Substitutions in a minibinder against the tape measure chaperone

The target is the tape measure chaperone from Ermolyevavirinae.

Target sequence: MLFEALDKYFDKQNGFSKSKYLKMCAQLGETPDPKRIPVDFSDFPSLVKDAIEIYNRLGDRFTSTDLGPLYIGKDLNTLDLFYNVYQINDMEDRKLVMEVIQHVDSKMVKKAVSKWNTEAKKIKAKAKHR

Starting binder: SAEMQRLNNLASDIVLEGYTEEGAERIKEAVGRASAETRRRVRELFRVAISLFEEALAAAGGDSPELKEIIRDLRELLADLDAIDAALNQ

All structures and binding outcomes here are computed predictions, not measurements.

The first variant changes binder Glu17 to Met, Arg41 to Tyr and Glu44 to Asp. In the starting design, which serves as the parent, Glu17 grazes target Asp11 and Gln13. On helix 3, Arg41 pairs with target Glu30 and hydrogen bonds to the backbone of target Leu28, against which Glu44 rests. Should the binder carry these substitutions, its predicted affinity falls sharply. No reliable bound structure emerges. Losing the arginine's salt bridge is a plausible cause, though the substitutions are not tested separately.

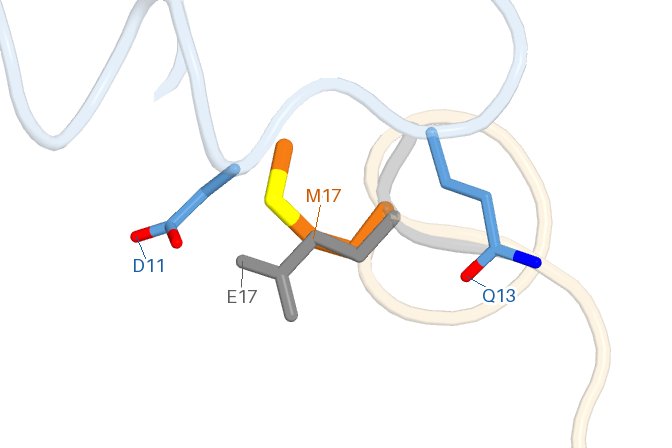
Binder Glu17 to Met near target Asp11 and Gln13, overlaid on the parent's pose, with the old side chain gray, the new one orange and target residues blue. Only one of the repeated predictions is pictured each time, with dashes for its possible hydrogen bonds; the text goes by what most predictions agree on, which may be fewer bonds.

Next come Val15 to Ile, Val48 to Glu, Leu52 to Val and Glu55 to Ile. Val15 contacts target Asn14 and Phe16, Val48 and Leu52 together cover target Phe16, Lys23, Met24, Gln27 and Leu28, and Glu55 pairs with target Lys23. Against the parent, this variant's binding is predicted to be far worse. Its placement is uncertain, but a carboxylate facing a largely nonpolar patch would likely be costly, as would a lost salt bridge.

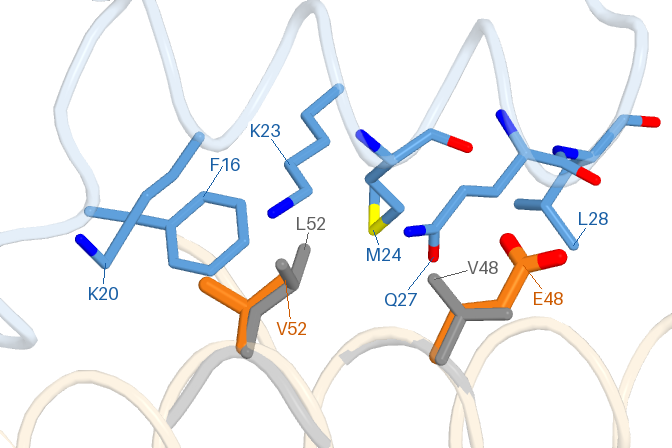
Binder Leu52 to Val and Val48 to Glu, overlaid near target Phe16, Lys23, Met24 and Leu28.

Gly18 to Ile, Leu45 to Ile and Leu52 to Ile are tried together. Gly18 lies in a loop skimming target Gln13 and Asn14, Leu45 meets target Leu28, and Leu52 meets target Phe16, Lys23 and Met24. In a word, the prediction is worse. There is no dependable complex to inspect. Isoleucine branches close to the backbone, which may restrict the loop or fit these two helix 3 sites less well than leucine.

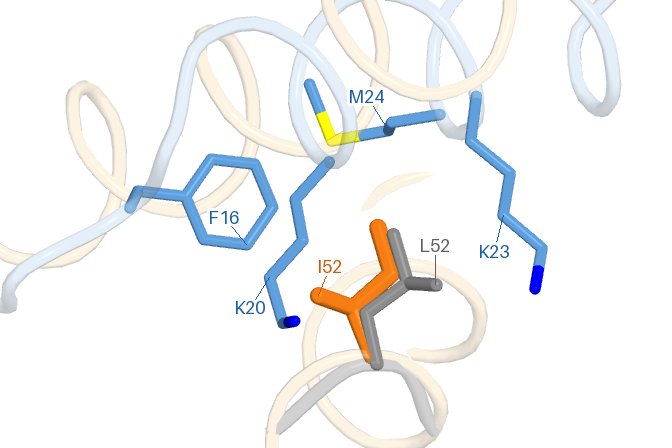
Binder Leu52 to Ile, overlaid near target Phe16, Lys20, Lys23 and Met24.

The next variant has Leu16 to Lys, Glu17 to Asp and Phe53 to Ile. Leu16, on helix 1, lies against target Phe16, Tyr21 and Arg36, Glu17 is near target Asp11, and Phe53 touches target Asn14 and Phe16. With these substitutions, affinity is expected to drop steeply. The binder cannot be placed with confidence, perhaps because two nonpolar partners of target Phe16 change at once, one gaining a charge and the other losing its ring.

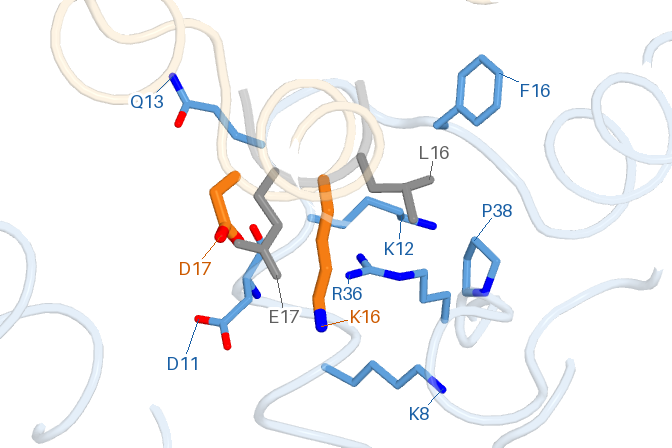
Binder Leu16 to Lys and Glu17 to Asp, overlaid near target Asp11, Gln13, Phe16 and Arg36.

Asn9 to Trp comes with Gly18 to His, Phe53 to Tyr and Glu55 to Gln. Asn9 hydrogen bonds to target Arg36, Gly18 and Phe53 border target Asn14, and Glu55 bridges to target Lys23. Compared with the parent, modelled binding is judged much worse. No clear binding mode appears. Tryptophan probably cannot reproduce the small amide's hydrogen bonding, and glutamine gives up a charge pair.

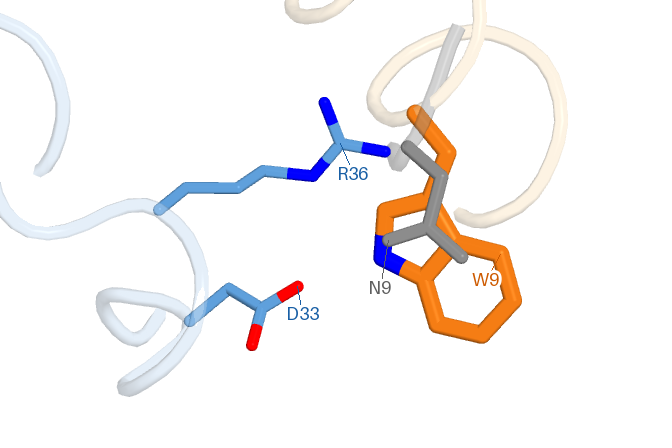
Binder Asn9 to Trp beside target Asp33 and Arg36.

Another variant combines Asn9 to Tyr, Asp13 to Glu, Val48 to Leu and Ile70 to His. Asn9 and Asp13 both hold target Arg36, Val48 sits on target Met24, Gln27 and Leu28, and Ile70 reaches target Asn14 from helix 4. Summed up briefly, the forecast is far worse. The new contacts are unresolved. Lengthening both polar partners of target Arg36 may spoil their geometry, even with the negative charge preserved.

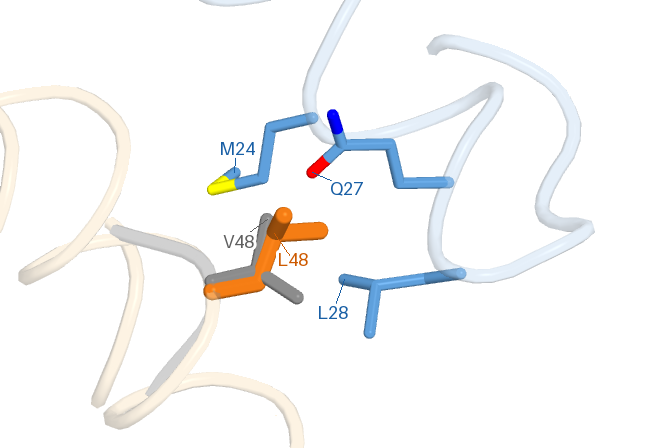
Binder Val48 to Leu, overlaid near target Met24, Gln27 and Leu28.

The following substitutions are Asp13 to Pro, Gly18 to Lys, Leu45 to Lys and Phe53 to Met. In that order, the old residues pair with target Arg36, skim target Gln13, touch target Leu28 and lean on target Phe16. Should the binder carry all four, its computed affinity falls a long way. No trustworthy pose results. Proline likely distorts helix 1 while removing a salt bridge, and Lys45 brings charge to a nonpolar contact.

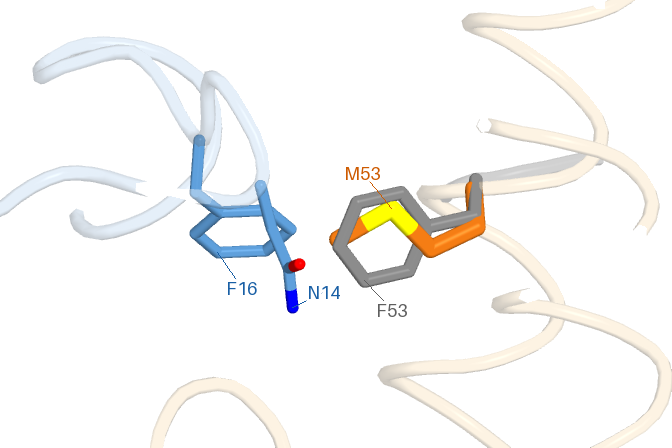
Binder Phe53 to Met, overlaid near target Asn14 and Phe16.

Asp13 to Gly is then joined by Leu16 to Ile, Gly18 to Leu and Glu21 to Asp. Asp13 and Leu16 share target Arg36, Gly18 is close to target Asn14, and Glu21 on helix 2 pairs with target Lys122. Set against the parent, the variant is predicted to bind far more weakly. Its position on the target is unclear. Glycine cannot make the salt bridge and may loosen the helix, while the shorter Asp21 may fall short of its partner.

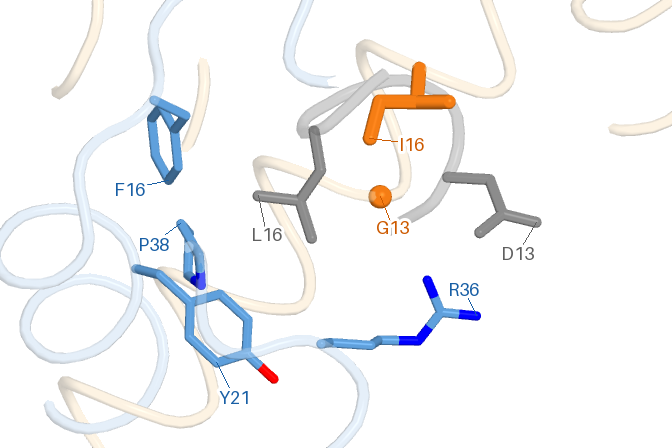
Binder Leu16 to Ile and Asp13 to Gly, overlaid near target Phe16, Tyr21, Arg36 and Pro38.

Next are Ser12 to Thr, Glu21 to Trp, Leu45 to Met and Ala56 to Gly. Ser12 touches target Arg36, Glu21 pairs with target Lys122, Leu45 meets target Leu28, and Ala56 just reaches target Lys20. In a word, the predicted effect is neutral, and the parent stays. Thr12 and Met45 keep the old partners, and Gly56 remains marginal. Trp21 rests on target Lys121, while binder Asp73 takes over the salt bridge to target Lys122, which may offset the loss of Glu21.

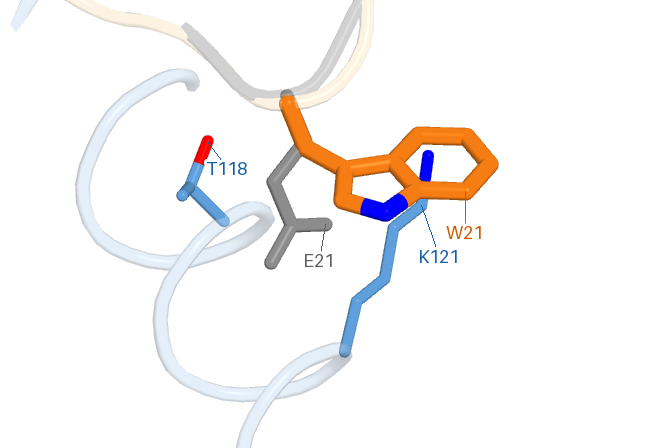
Binder Glu21 to Trp near target Thr118 and Lys121, with the parent overlaid on the variant's pose.

Val48 to Ala and Ala56 to Gln both fall on helix 3. Val48 covers target Met24, Gln27 and Leu28, while Ala56 lies at the edge of target Lys20. Should the binder carry these two, its affinity is expected to fall. The bound arrangement is uncertain. Alanine may be too small to fill the nonpolar patch, and the longer glutamine could also crowd its neighbours.

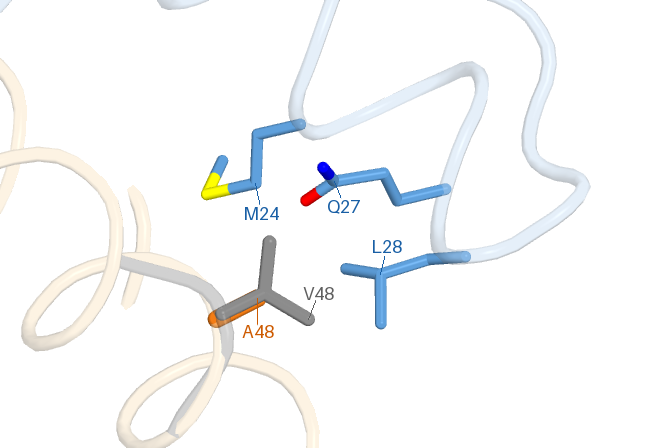
Binder Val48 to Ala beside target Met24, Gln27 and Leu28.

Ser12 to Thr is now paired with Ala56 to Ser. Ser12 on helix 1 lies against target Arg36, and Ala56 on helix 3 brushes target Lys20. Against the parent, predicted binding is judged better, and this variant becomes the parent. The new residues' own contacts are unchanged and do not explain the gain. Nearby, however, target Lys20 now packs against binder Leu52 and forms a salt bridge with binder Glu55, so a small adjustment along helix 3 may be responsible.

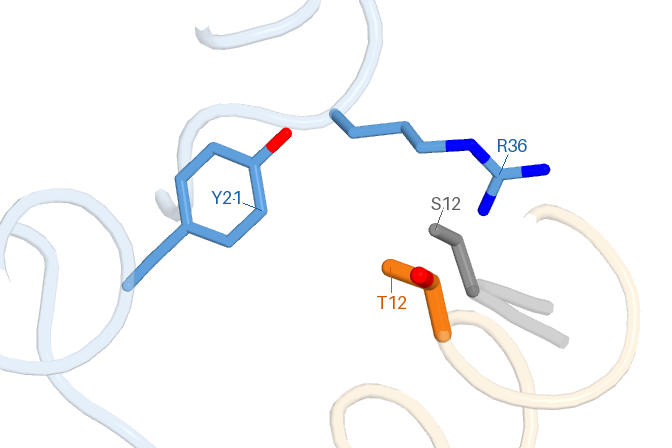
Binder Ser12 to Thr beside target Tyr21 and Arg36.

The next variant carries Leu16 to Tyr, Glu17 to Lys, Glu44 to Arg and Val48 to Ile. Leu16 touches target Phe16, Tyr21 and Arg36, and Glu17 sits against the like charge of target Asp11. Glu44 rests on target Leu28, and Val48 on target Met24, Gln27 and Leu28. In a word, the prediction is better, and all four substitutions are carried forward. Tyr16 hydrogen bonds to the backbone of target Lys8, lies against target Asp11, Lys12, Phe16 and Pro38, and makes a main-chain hydrogen bond with target Gln13. Lys17 only grazes the target but removes the pairing of negative charges. Arg44 hydrogen bonds to the backbone of target Gln27, and Ile48 keeps valine's partners. Elsewhere, binder Val15 and Phe53 trade target Asn14 for Gln13, and binder Leu52 leaves target Phe16. The tyrosine's reach and the relieved repulsion may both help, though neither is isolated.

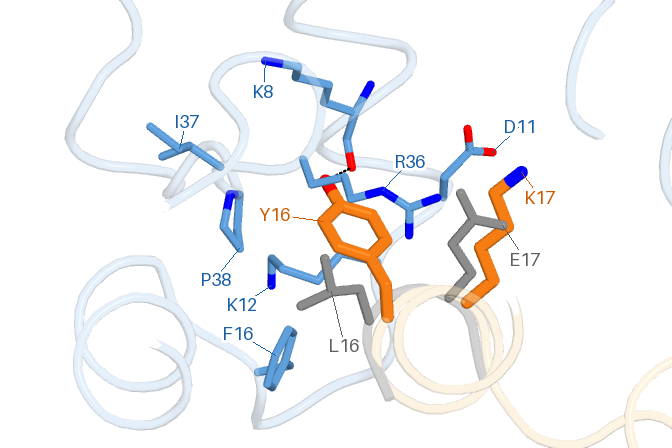
Binder Leu16 to Tyr and Glu17 to Lys near target Lys8, Asp11, Lys12, Phe16 and Pro38.

Asn9 to Met, Asp13 to Thr and Leu52 to Lys follow. Asn9 touches target Arg36, Asp13 forms a salt bridge with it, and Leu52 lies among target Lys20, Lys23 and Met24. With these substitutions, modelled affinity falls sharply. No reliable complex is found. Threonine cannot keep the charge pair, and a lysine placed beside two target lysines is probably repelled.

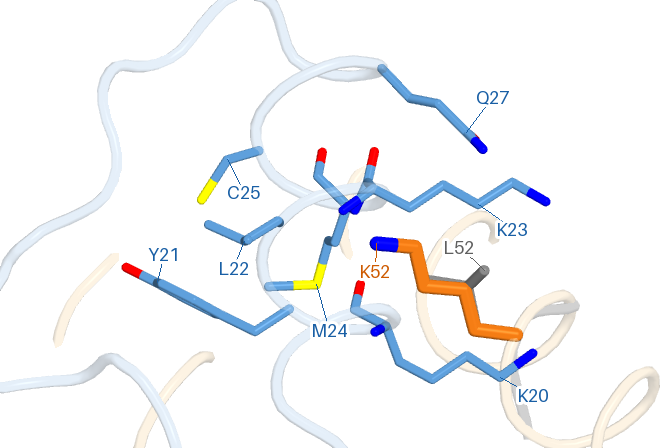
Binder Leu52 to Lys, overlaid near target Lys20, Lys23 and Met24.

Another variant has Asn8 to Lys, Arg44 to Glu and Ala59 to Glu. Asn8 on helix 1 hydrogen bonds to target Glu30, Arg44 bonds to the backbone of target Gln27, and Ala59 on helix 3 has no lasting contact. Compared with the parent, computed binding is better, and this variant takes its place. Binder Lys8 forms a salt bridge with target Glu30, and Glu59 forms one with target Lys20. Glu44, the starting residue restored, rests on target Leu28 again. Binder Leu67 gains contact with target Asn14, while Arg41 loses its packing against target Glu30 but keeps the salt bridge. The added charge pairs are the likeliest source of the gain, though their shares are unknown.

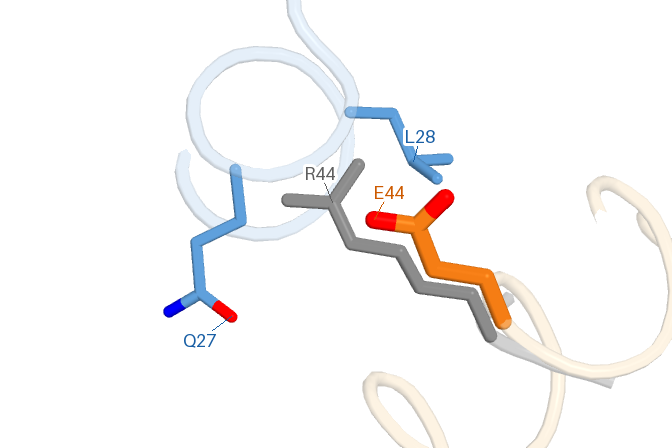
Binder Arg44 to Glu beside target Gln27 and Leu28.

Leu45 to Val comes with Leu52 to Trp. Leu45 lies against target Met24 and Leu28, and Leu52 against target Lys20, Lys23 and Met24. Put briefly, the prediction is far worse. The binder's placement becomes unreliable. Valine may be too short to reach its patch, and tryptophan too bulky for the space that leucine fills.

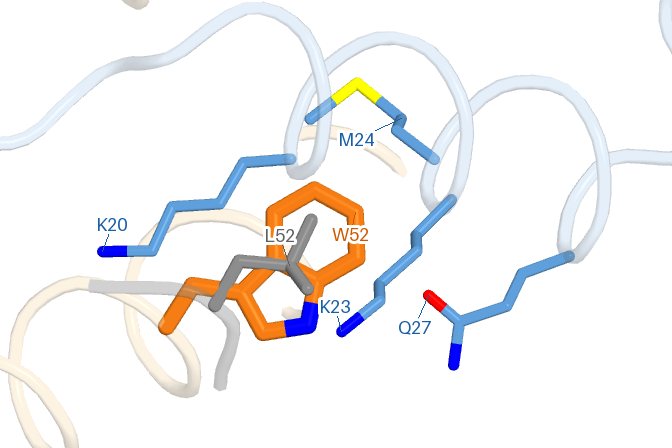
Binder Leu52 to Trp near target Lys20, Lys23, Met24 and Gln27.

Ser56 to Asp is combined with Glu59 to Ala. In this parent, Ser56 touches target Gly15 and hydrogen bonds to its backbone, while Glu59 pairs with target Lys20. Should the binder carry both substitutions, its predicted affinity falls. Asp56 bridges to target Lys20 but gives up target Gly15, and Ala59 makes no stable contact. Binder Glu55 also loses its bridge to target Lys20, and Leu67 leaves target Asn14. The new charge pair apparently does not repay these losses.

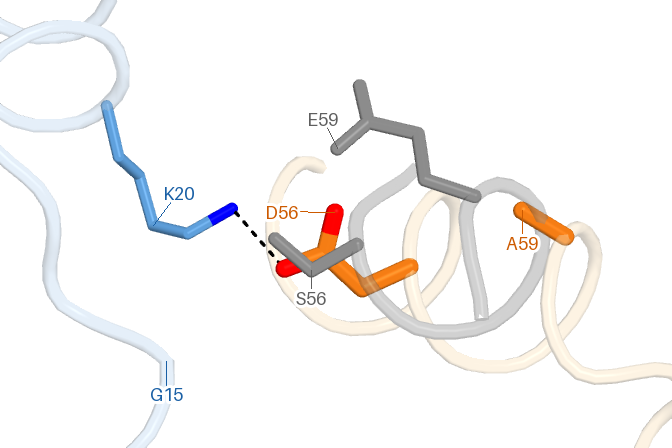
Binder Ser56 to Asp and Glu59 to Ala near target Gly15 and Lys20.

Next come Tyr16 to Trp, Ile48 to Ser, Glu55 to Ala and Glu66 to Asp. Tyr16 bonds to the backbone of target Lys8 and Gln13 and lies against target Phe16 and Pro38. Ile48 covers target Met24, Gln27 and Leu28, Glu55 pairs with target Lys20 and Lys23, and Glu66 on helix 4 hydrogen bonds to target Asn14. Against the parent, modelled binding is judged much worse. No dependable structure results. The variant gives up the tyrosine hydroxyl, a nonpolar side chain and a paired charge, any of which could contribute.

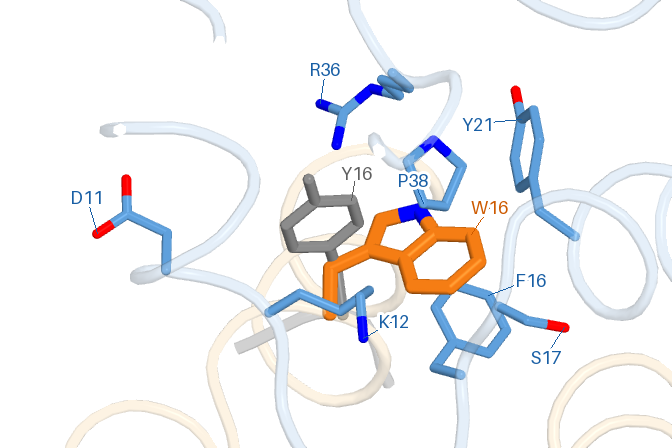
Binder Tyr16 to Trp, overlaid near target Asp11, Lys12, Phe16, Arg36 and Pro38.

The best design overall is the current parent, which is predicted to bind far better than the starting binder. It carries Asn8 to Lys, Ser12 to Thr, Leu16 to Tyr, Glu17 to Lys, Val48 to Ile, Ala56 to Ser and Ala59 to Glu, and its interface is modelled with confidence.

Final binder: SAEMQRLKNLATDIVYKGYTEEGAERIKEAVGRASAETRRRVRELFRIAISLFEESLAEAGGDSPELKEIIRDLRELLADLDAIDAALNQ

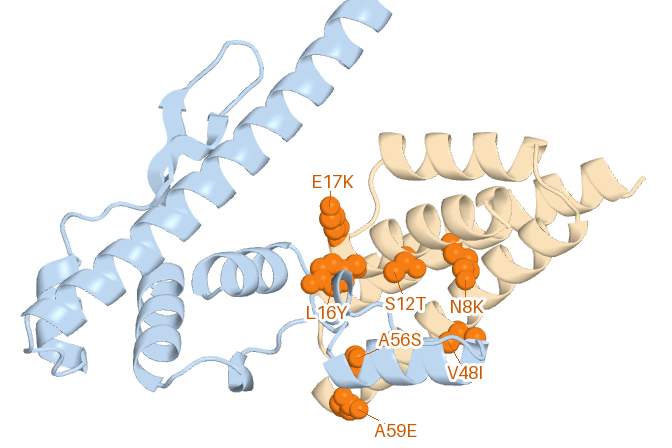
The whole final complex, with the target pale blue, the binder pale orange and the side chains that differ from the start shown as orange spheres.

For this target, the predictions favor a nonpolar centre on helix 3 bordered by matched charges. Binder Leu45, Ile48 and Leu52 cover the patch around target Met24 and Leu28, while binder Val15, Tyr16 and Phe53 surround target Phe16, with the tyrosine also hydrogen bonding to the target backbone. At the edges, they favor Lys8 and Arg41 facing target Glu30, Asp13 facing target Arg36, and Glu55 and Glu59 facing target Lys20, with Glu55 also reaching target Lys23. A small hydroxyl side chain at binder position 56 suits target Gly15, and Glu66 suits target Asn14. Binder positions 21 and 44 appear more tolerant, and methionine seems acceptable at 45.

The predictions argue against an acid at binder position 17 beside target Asp11, charged or undersized residues in the nonpolar centre, and replacing binder Asn9, Asp13, Leu52, Phe53 or Glu55, since every variant that changes one of these is predicted to bind less well. Because the substitutions always come in groups, these preferences for individual positions remain inferences.